# Nanobody substitutions against a YceI-like protein

The target is the lipid/polyisoprenoid-binding YceI-like domain-containing protein from Chryseobacterium.

Target sequence: MKIDKIKDSLAEKISNDYGTWHTVLNNTQSKNYVCNHWKVEINPRDIEIDIPNGTFSANDGFFSSNVKLGSSSDEKDIFYNKAFTAKGKFEFETKFDNASSLKIGEIDIEIEIDIF

Starting nanobody binder, numbered sequentially along the chain: QVQLVESGGGLVQAGGSLRLSCAASGRTFSRSVLGWFRQAPGKERDIVAAILRLGGVTYYADSVKGRFTISRDNAKNTVYLQMNSLKPEDTAVYYCNAQPAGGFFTPEDGSWGQGTQVTVSS

Folding the sequences together gives this model.
Amino acid sequence: MKIDKIKDSLAEKISNDYGTWHTVLNNTQSKNYVCNHWKVEINPRDIEIDIPNGTFSANDGFFSSNVKLGSSSDEKDIFYNKAFTAKGKFEFETKFDNASSLKIGEIDIEIEIDIF
Amino acid sequence: QVQLVESGGGLVQAGGSLRLSCAASGRTFSRSVLGWFRQAPGKERDIVAAILRLGGVTYYADSVKGRFTISRDNAKNTVYLQMNSLKPEDTAVYYCNAQPAGGFFTPEDGSWGQGTQVTVSS
């Protein structure tokens, strides 16, 4: 039960790490595609965690976006999707909470995706 | 190999609703990106909607947003298209498509059904 909540929290944090995803998209060097909006799909059950070491890996995530080809405003959006992996480290909050209320504090996420 | 069979098409008055179904056979259904395309006479086959394998992420063409809903039931190997507030411009043959995840979801790829006709009268 606690492990499932940890995995749910990690999936949410990976999906919502706007800064990391923005950096990944800017580093693609693709000048032919514009991603205005994107979404991420991760099954929390596919996340592996190592609680003693505070590490995680998500090996079967999917990035998606509507992309425009070229610079023409007449171009149709094309639905694009790509598998990605995420890995990194996390720490639990060390607060006044009892052990049954473990919450993830700081997290460090690295995304691997071969976009475009 | 994935085999796809569409159903649910027909003739409906403008403002009406239809629900299309696409039944798939084969073990790759749950790992596929699924979608609906449509082709009006004399036109190219255009994307209508797509859905990722877990069903949480969807795409809709601008012309159908707010009116059409795509969904999938991986236990039944079926994808659906609920079409509401139908317009004469929605008249077309609707095709189900299944593609492996990864890349652009385009009409040049994937497995196709035979299509189902949707006709919307004024």

All structures and binding effects described here are computed predictions, not experimental findings.

## Mutant 1: F105L

The binder's Phe105, in CDR3, lies against target Phe79, and their backbones share a hydrogen bond. Does F105L bring any binding benefit?

Prediction: None. It's a liability.

The mutant cannot be placed reliably on the target. Leucine is hydrophobic but lacks a flat ring, which this parent sequence may need against Phe79.

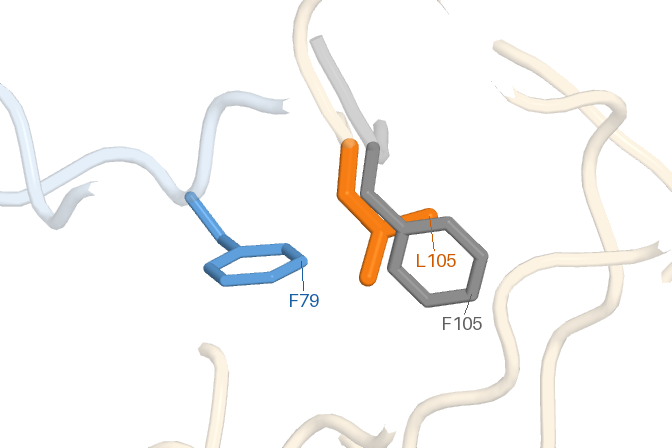
F105L beside target Phe79, with the old side chain gray, the new one orange and target residues blue. Dashes in these pictures mark polar contacts in a single prediction; the text goes by what most predictions agree on, which may be fewer bonds.

## Mutant 2: F105K

What happens to affinity when F105K puts a positive charge in place of the same ring beside target Phe79?

Prediction: Affinity falls.

No dependable binding arrangement emerges. A flexible, charged lysine is probably a poor replacement for the aromatic contact here.

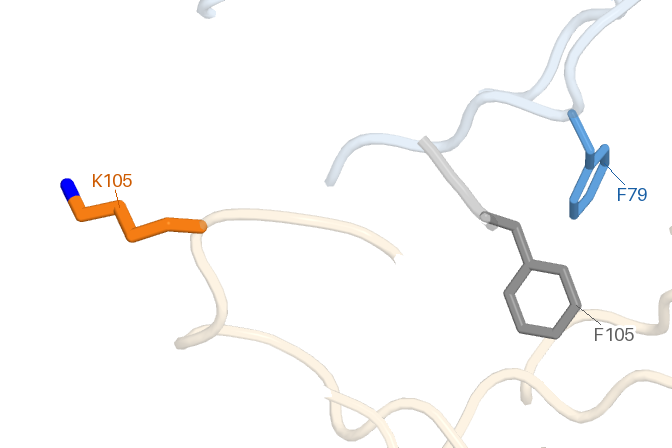
F105K near target Phe79, with the mutant laid onto the parent's pose.

## Mutant 3: V57W

The binder's Val57, in CDR2, rests against Lys39 and Glu41 on a target strand. True or false: V57W changes binding very little.

Prediction: False; binding deteriorates sharply.

The mutant's position on the target is uncertain. Tryptophan may be too bulky to let CDR2 lie close to that strand.

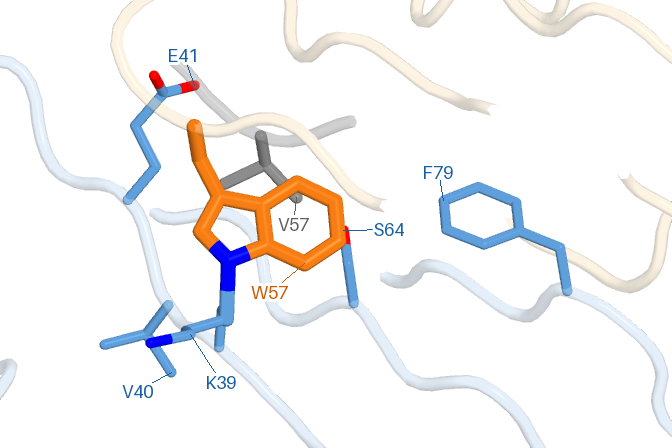
V57W with target Lys39, Val40, Glu41, Ser64 and Phe79.

## Mutant 4: F105N

F105N swaps the ring touching target Phe79 for a small polar amide. Is it an upgrade over the parent sequence?

Prediction: No, it's a large downgrade.

Again there is no convincing complex. Asparagine offers little nonpolar surface, and the starting interface seems to have little to spare.

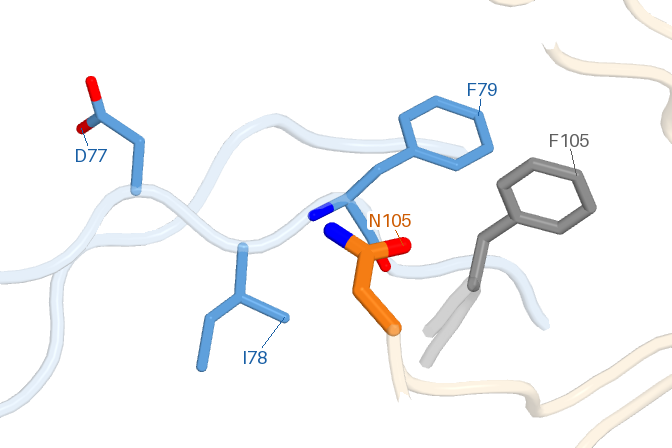
F105N with target Asp77, Ile78 and Phe79.

## Mutant 5: V33S

The binder's Val33, in CDR1, only grazes target Phe79 and Asn81. Is there any binding benefit from V33S?

Prediction: None. It's a severe liability.

The binder has no well-defined placement. Such light contacts do not explain the loss; valine may instead support the binder's own loops.

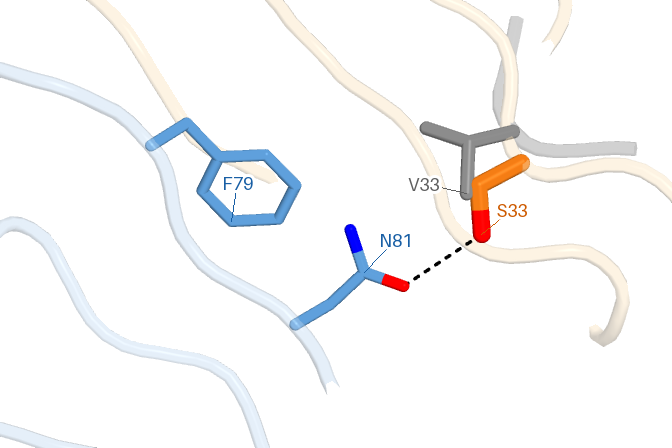
V33S near target Phe79 and Asn81.

## Mutant 6: F104T

The binder's Phe104, in CDR3, nestles among target Tyr33, Val67, Ile78, Tyr80 and Phe116. What happens to affinity with F104T?

Prediction: Affinity falls steeply.

No trustworthy pose is found. Threonine is probably too short and polar for this hydrophobic pocket.

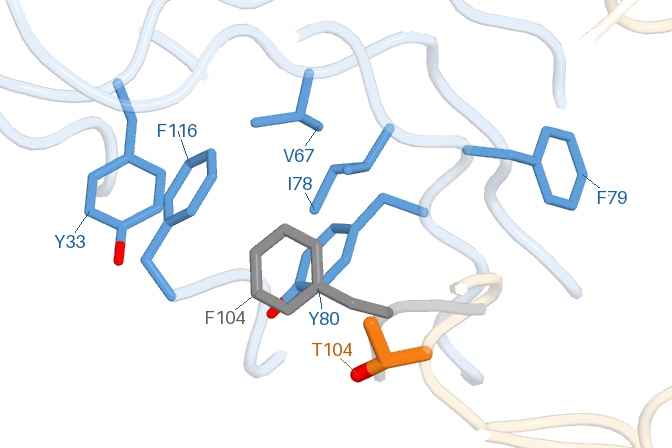
F104T among target Tyr33, Val67, Ile78, Phe79, Tyr80 and Phe116.

## Mutant 7: G103Y

The binder's Gly103, in CDR3, hydrogen-bonds through its backbone to target Asn81, including a bond between the two backbones. True or false: G103Y makes little difference to binding.

Prediction: False; binding deteriorates greatly.

The modelled complex becomes unreliable. Glycine permits close approach and unusual backbone angles, and tyrosine may prevent either.

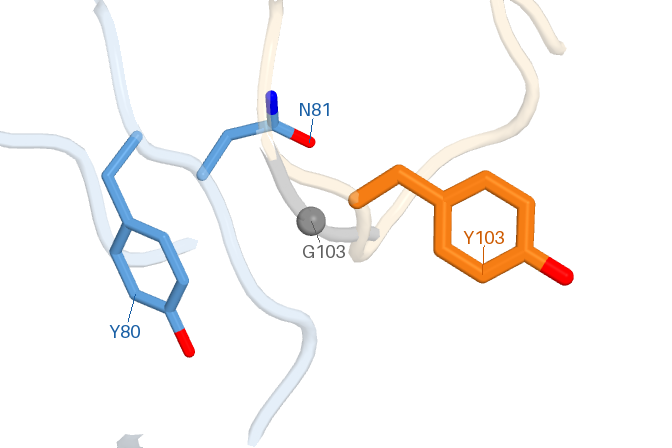
G103Y beside target Tyr80 and Asn81.

## Mutant 8: Y59W

The binder's Tyr59, in CDR2, contacts target Asn66 and Phe79. Is Y59W an upgrade for binding?

Prediction: Yes, it's an upgrade.

Trp59 keeps both contacts, reaches target His37, Trp38, Lys39, Ser64 and Ser65, and hydrogen-bonds to Ser64. The backbones of binder Val57 and Thr58 gain hydrogen bonds to target Glu41 and Lys39, respectively, and binder Glu44 forms a salt bridge with target Lys76. The broader ring probably seats CDR2 better by spanning neighboring strands. This mutant becomes the parent sequence.

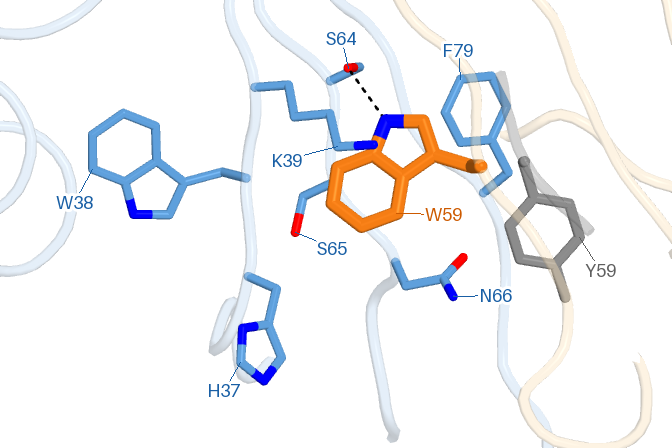
Y59W with target His37, Trp38, Lys39, Ser64, Ser65, Asn66 and Phe79.

## Mutant 9: V57I

The binder's Val57 now has a backbone hydrogen bond to target Glu41, besides touching it and Lys39. Does V57I offer any binding benefit?

Prediction: None. It's a liability.

Ile57 adds contact with target Val40 but loses the hydrogen bond, and a salt bridge between binder Asp62 and target Lys68 disappears. Together with V57W, this suggests little room for anything larger than valine.

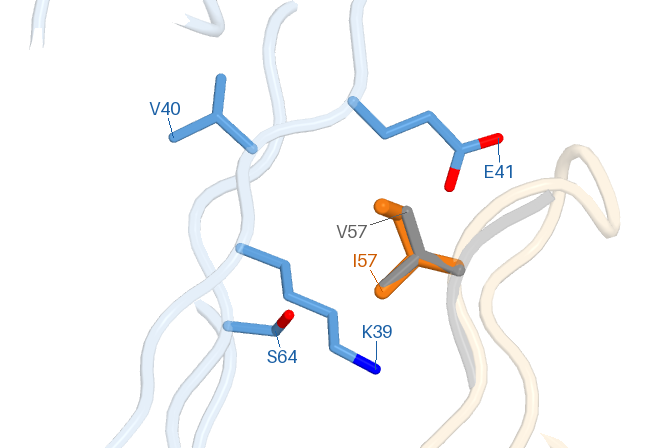
V57I with target Lys39, Val40, Glu41 and Ser64.

## Mutant 10: W59Y and F104Y

The binder's Trp59 spans the target strands around Lys39 and Ser64, while its Phe104 meets target Tyr33, Ile78, Tyr80 and Phe116. What happens to affinity when W59Y and F104Y are introduced together?

Prediction: Affinity drops sharply.

The mutant lacks a reliable placement. W59Y undoes an earlier gain, and F104Y may push a hydroxyl into nonpolar surroundings, but their shares of the loss cannot be separated.

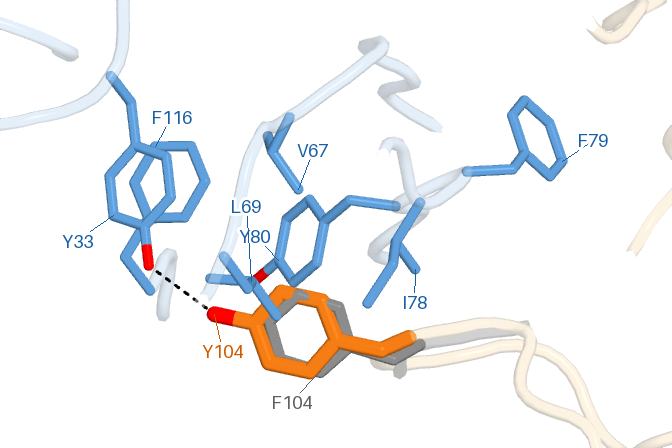
F104Y among target Tyr33, Val67, Leu69, Ile78, Phe79, Tyr80 and Phe116.

## Mutant 11: L52R

The binder's Leu52, in CDR2, touches target Glu41, Phe79 and Asn81. True or false: L52R leaves binding nearly unchanged.

Prediction: False; binding deteriorates.

Arg52 forms a salt bridge with target Glu41 and contacts target Phe62. However, binder Arg53 loses both Phe62 and its salt bridge to target Asp60, which binder Arg31 takes up, and binder Leu54 loses its backbone bond to Glu41. The new charge pair apparently does not repay this disturbance of CDR2.

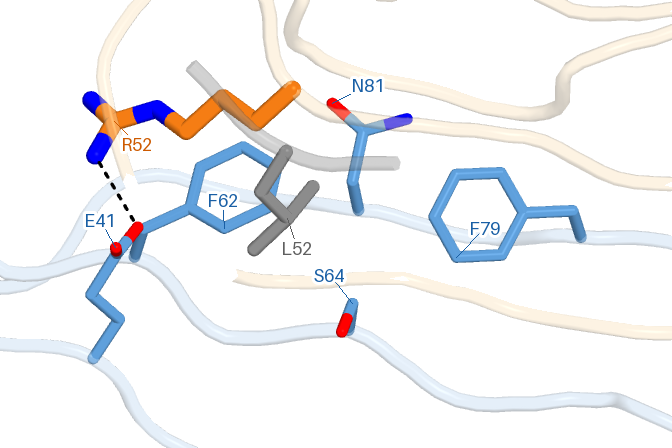
L52R with target Glu41, Phe62, Ser64, Phe79 and Asn81.

## Mutant 12: F105L

In the parent sequence carrying Trp59, binder Phe105 still meets target Phe79 through both ring and backbone. Is F105L an upgrade in this setting?

Prediction: No, it's a sideways move.

Leu105 keeps the backbone bond but gives up the side-chain contact. Binder Arg53 gains a backbone bond to target Glu41, while binder Leu52 leaves target Asn81. The same substitution hurt in mutant 1, so Trp59 probably makes the interface less dependent on this ring. The parent sequence keeps Phe105.

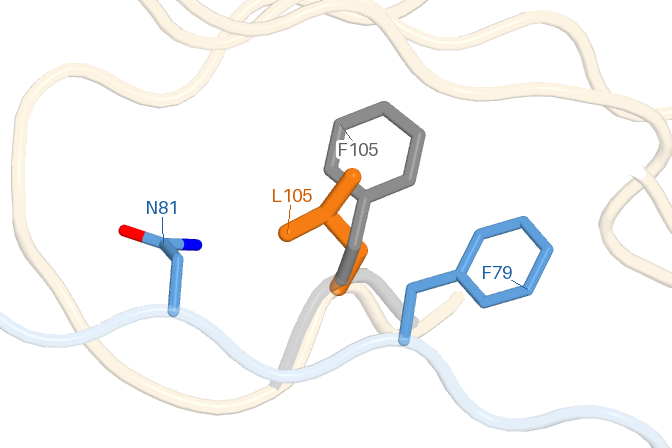
F105L near target Phe79 and Asn81.

## Mutant 13: R53H

The binder's Arg53, in CDR2, forms a salt bridge with target Asp60 and leans on target Phe62. Any binding benefit from R53H?

Prediction: No benefit, no harm.

His53 retains the Phe62 contact. Binder Arg31, from CDR1, takes over the Asp60 salt bridge and also touches Phe62, which may offset the loss. The substitution is not kept.

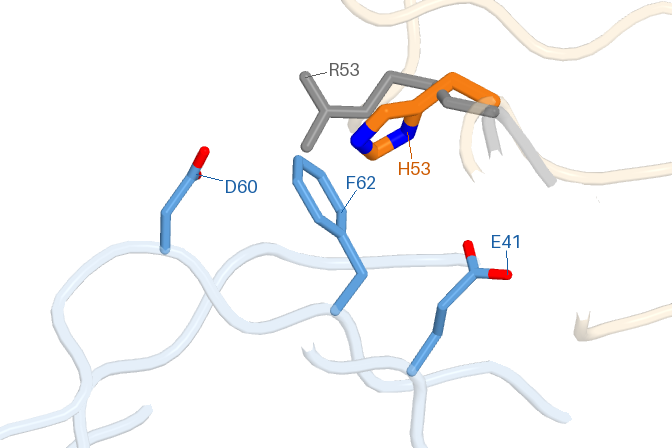
R53H with target Glu41, Asp60 and Phe62.

## Mutant 14: G102N and F105D

In CDR3, the backbone of binder Gly102 hydrogen-bonds to target Asn81, and binder Phe105 pairs with target Phe79. What happens to affinity with G102N and F105D together?

Prediction: Affinity holds about steady.

Asn102 only brushes Asn81, and Asp105 makes just faint contact with target Ile78. Binder Gly103 loses one bond to Asn81, and binder Leu52 loses Phe79 and Asn81, while binder Arg53 gains a backbone bond to target Glu41. These contacts do not explain the tolerance, though Trp59 may again compensate. Neither substitution is kept.

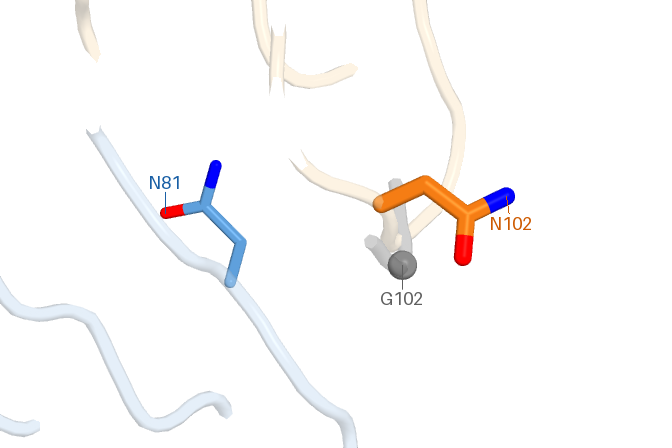
G102N beside target Asn81.

## Mutant 15: W59I

The binder's Trp59 covers target residues from His37 to Lys39 and Ser64 to Asn66, plus Phe79, and hydrogen-bonds to Ser64. True or false: W59I changes binding very little.

Prediction: False; binding deteriorates severely.

No credible pose remains. Isoleucine has neither a broad ring nor a side-chain hydrogen-bond donor, so hydrophobic character alone appears insufficient here.

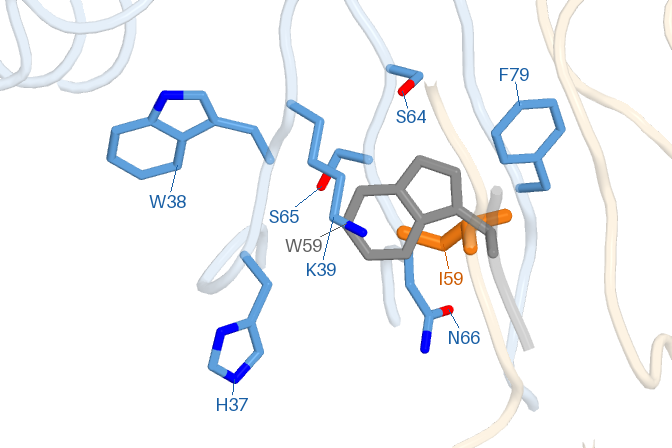
W59I with target His37, Trp38, Lys39, Ser64, Ser65, Asn66 and Phe79.

## Mutant 16: R53L and A101P

Binder Arg53 and Ala101, the latter in CDR3, both touch target Phe62, and Arg53 also pairs with target Asp60. Is combining R53L with A101P an upgrade?

Prediction: Yes, it's an upgrade.

Leu53 and Pro101 both contact Phe62. Leu53 adds a backbone bond to target Glu41, and binder Arg31 supplies the Asp60 salt bridge. Leucine may suit the aromatic surface and proline may stiffen CDR3, but neither is tested alone. Both enter the parent sequence.

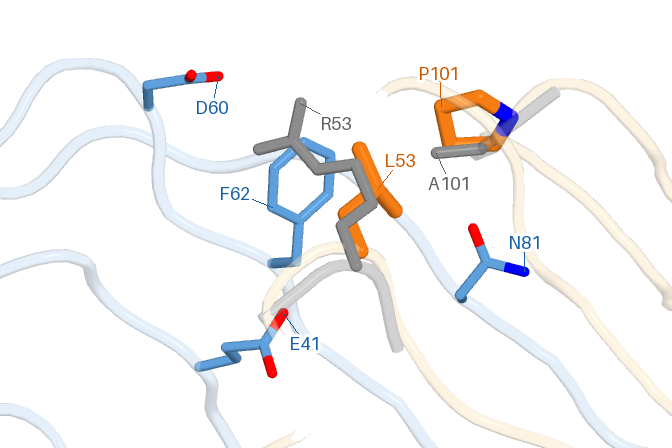
R53L and A101P with target Glu41, Asp60, Phe62 and Asn81.

## Mutant 17: L52G

The binder's Leu52 now sits against target Glu41, Ser64 and Asn81. Is there any binding benefit from L52G?

Prediction: None. It's a major liability.

Gly52 scarcely reaches target Phe62. Binder Leu53 and Leu54 lose their backbone bonds to Glu41, and the salt bridge from binder Glu44 to target Lys76 breaks. Binder Val33 and Leu54 gain contacts with target Phe62 and Ile42, respectively. Considering L52R too, leucine probably holds CDR2 in position around Glu41.

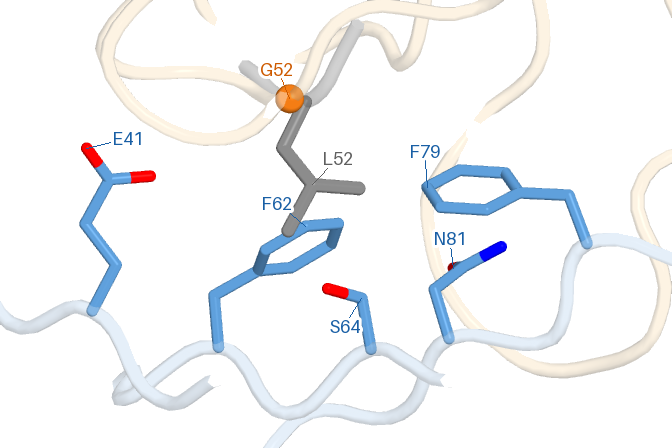
L52G with target Glu41, Phe62, Ser64, Phe79 and Asn81.

## Mutant 18: G56S

The binder's Gly56, in CDR2, hydrogen-bonds through its backbone to target Glu41. What happens to affinity when G56S is introduced?

Prediction: Affinity rises.

Ser56 keeps that bond and adds another to Glu41 through its hydroxyl. This small donor probably strengthens the network without crowding it, although binder Asp46 loses its salt bridge with target Lys76 and binder Trp59 loses contact with target His37. The substitution is kept.

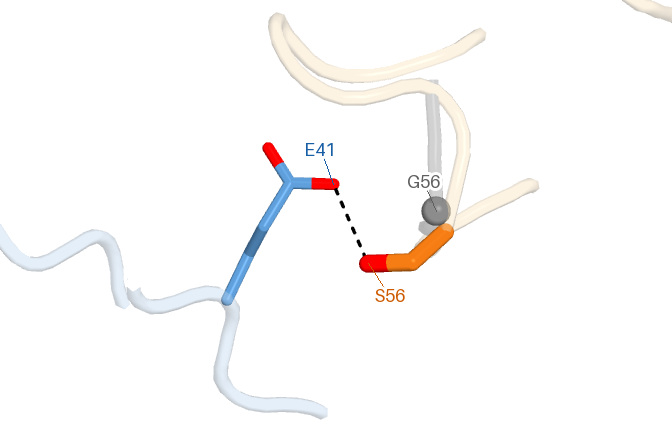
G56S beside target Glu41.

## What this target wants from a binder

The best design is mutant 18, carrying R53L, G56S, Y59W and A101P. It is predicted to bind far better than the starting nanobody, with moderate confidence in the modelled interface.

Final sequence: QVQLVESGGGLVQAGGSLRLSCAASGRTFSRSVLGWFRQAPGKERDIVAAILLLGSVTWYADSVKGRFTISRDNAKNTVYLQMNSLKPEDTAVYYCNAQPPGGFFTPEDGSWGQGTQVTVSS

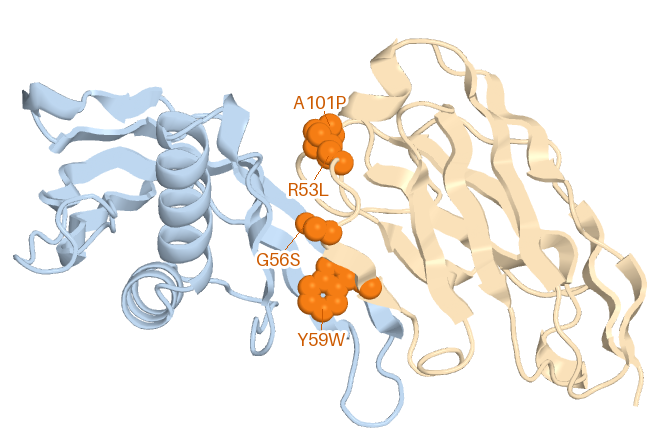
The whole final complex, with the target pale blue, the binder pale orange and side chains that differ from the start as orange spheres.

In CDR2, the predictions favor a loop that surrounds target Glu41 with backbone hydrogen bonds from binder positions 53 to 57, supplemented by serine at 56. They prefer leucine at 52, compact valine at 57, and tryptophan at 59 to span the strands and bond to target Ser64. Binder Leu53 and Pro101 are favored as a pair against target Phe62, with binder Arg31 supplying the charge for target Asp60.

In CDR3, they favor glycine at 103 against target Asn81 and phenylalanine at 104 in the hydrophobic pocket. Phenylalanine at 105, beside target Phe79, is the safest choice, though it seems less important once Trp59 is present.

The predictions argue against added bulk at binder positions 57 and 103, smaller side chains at 59 and 104, arginine or glycine at 52, and serine in place of the binder's Val33.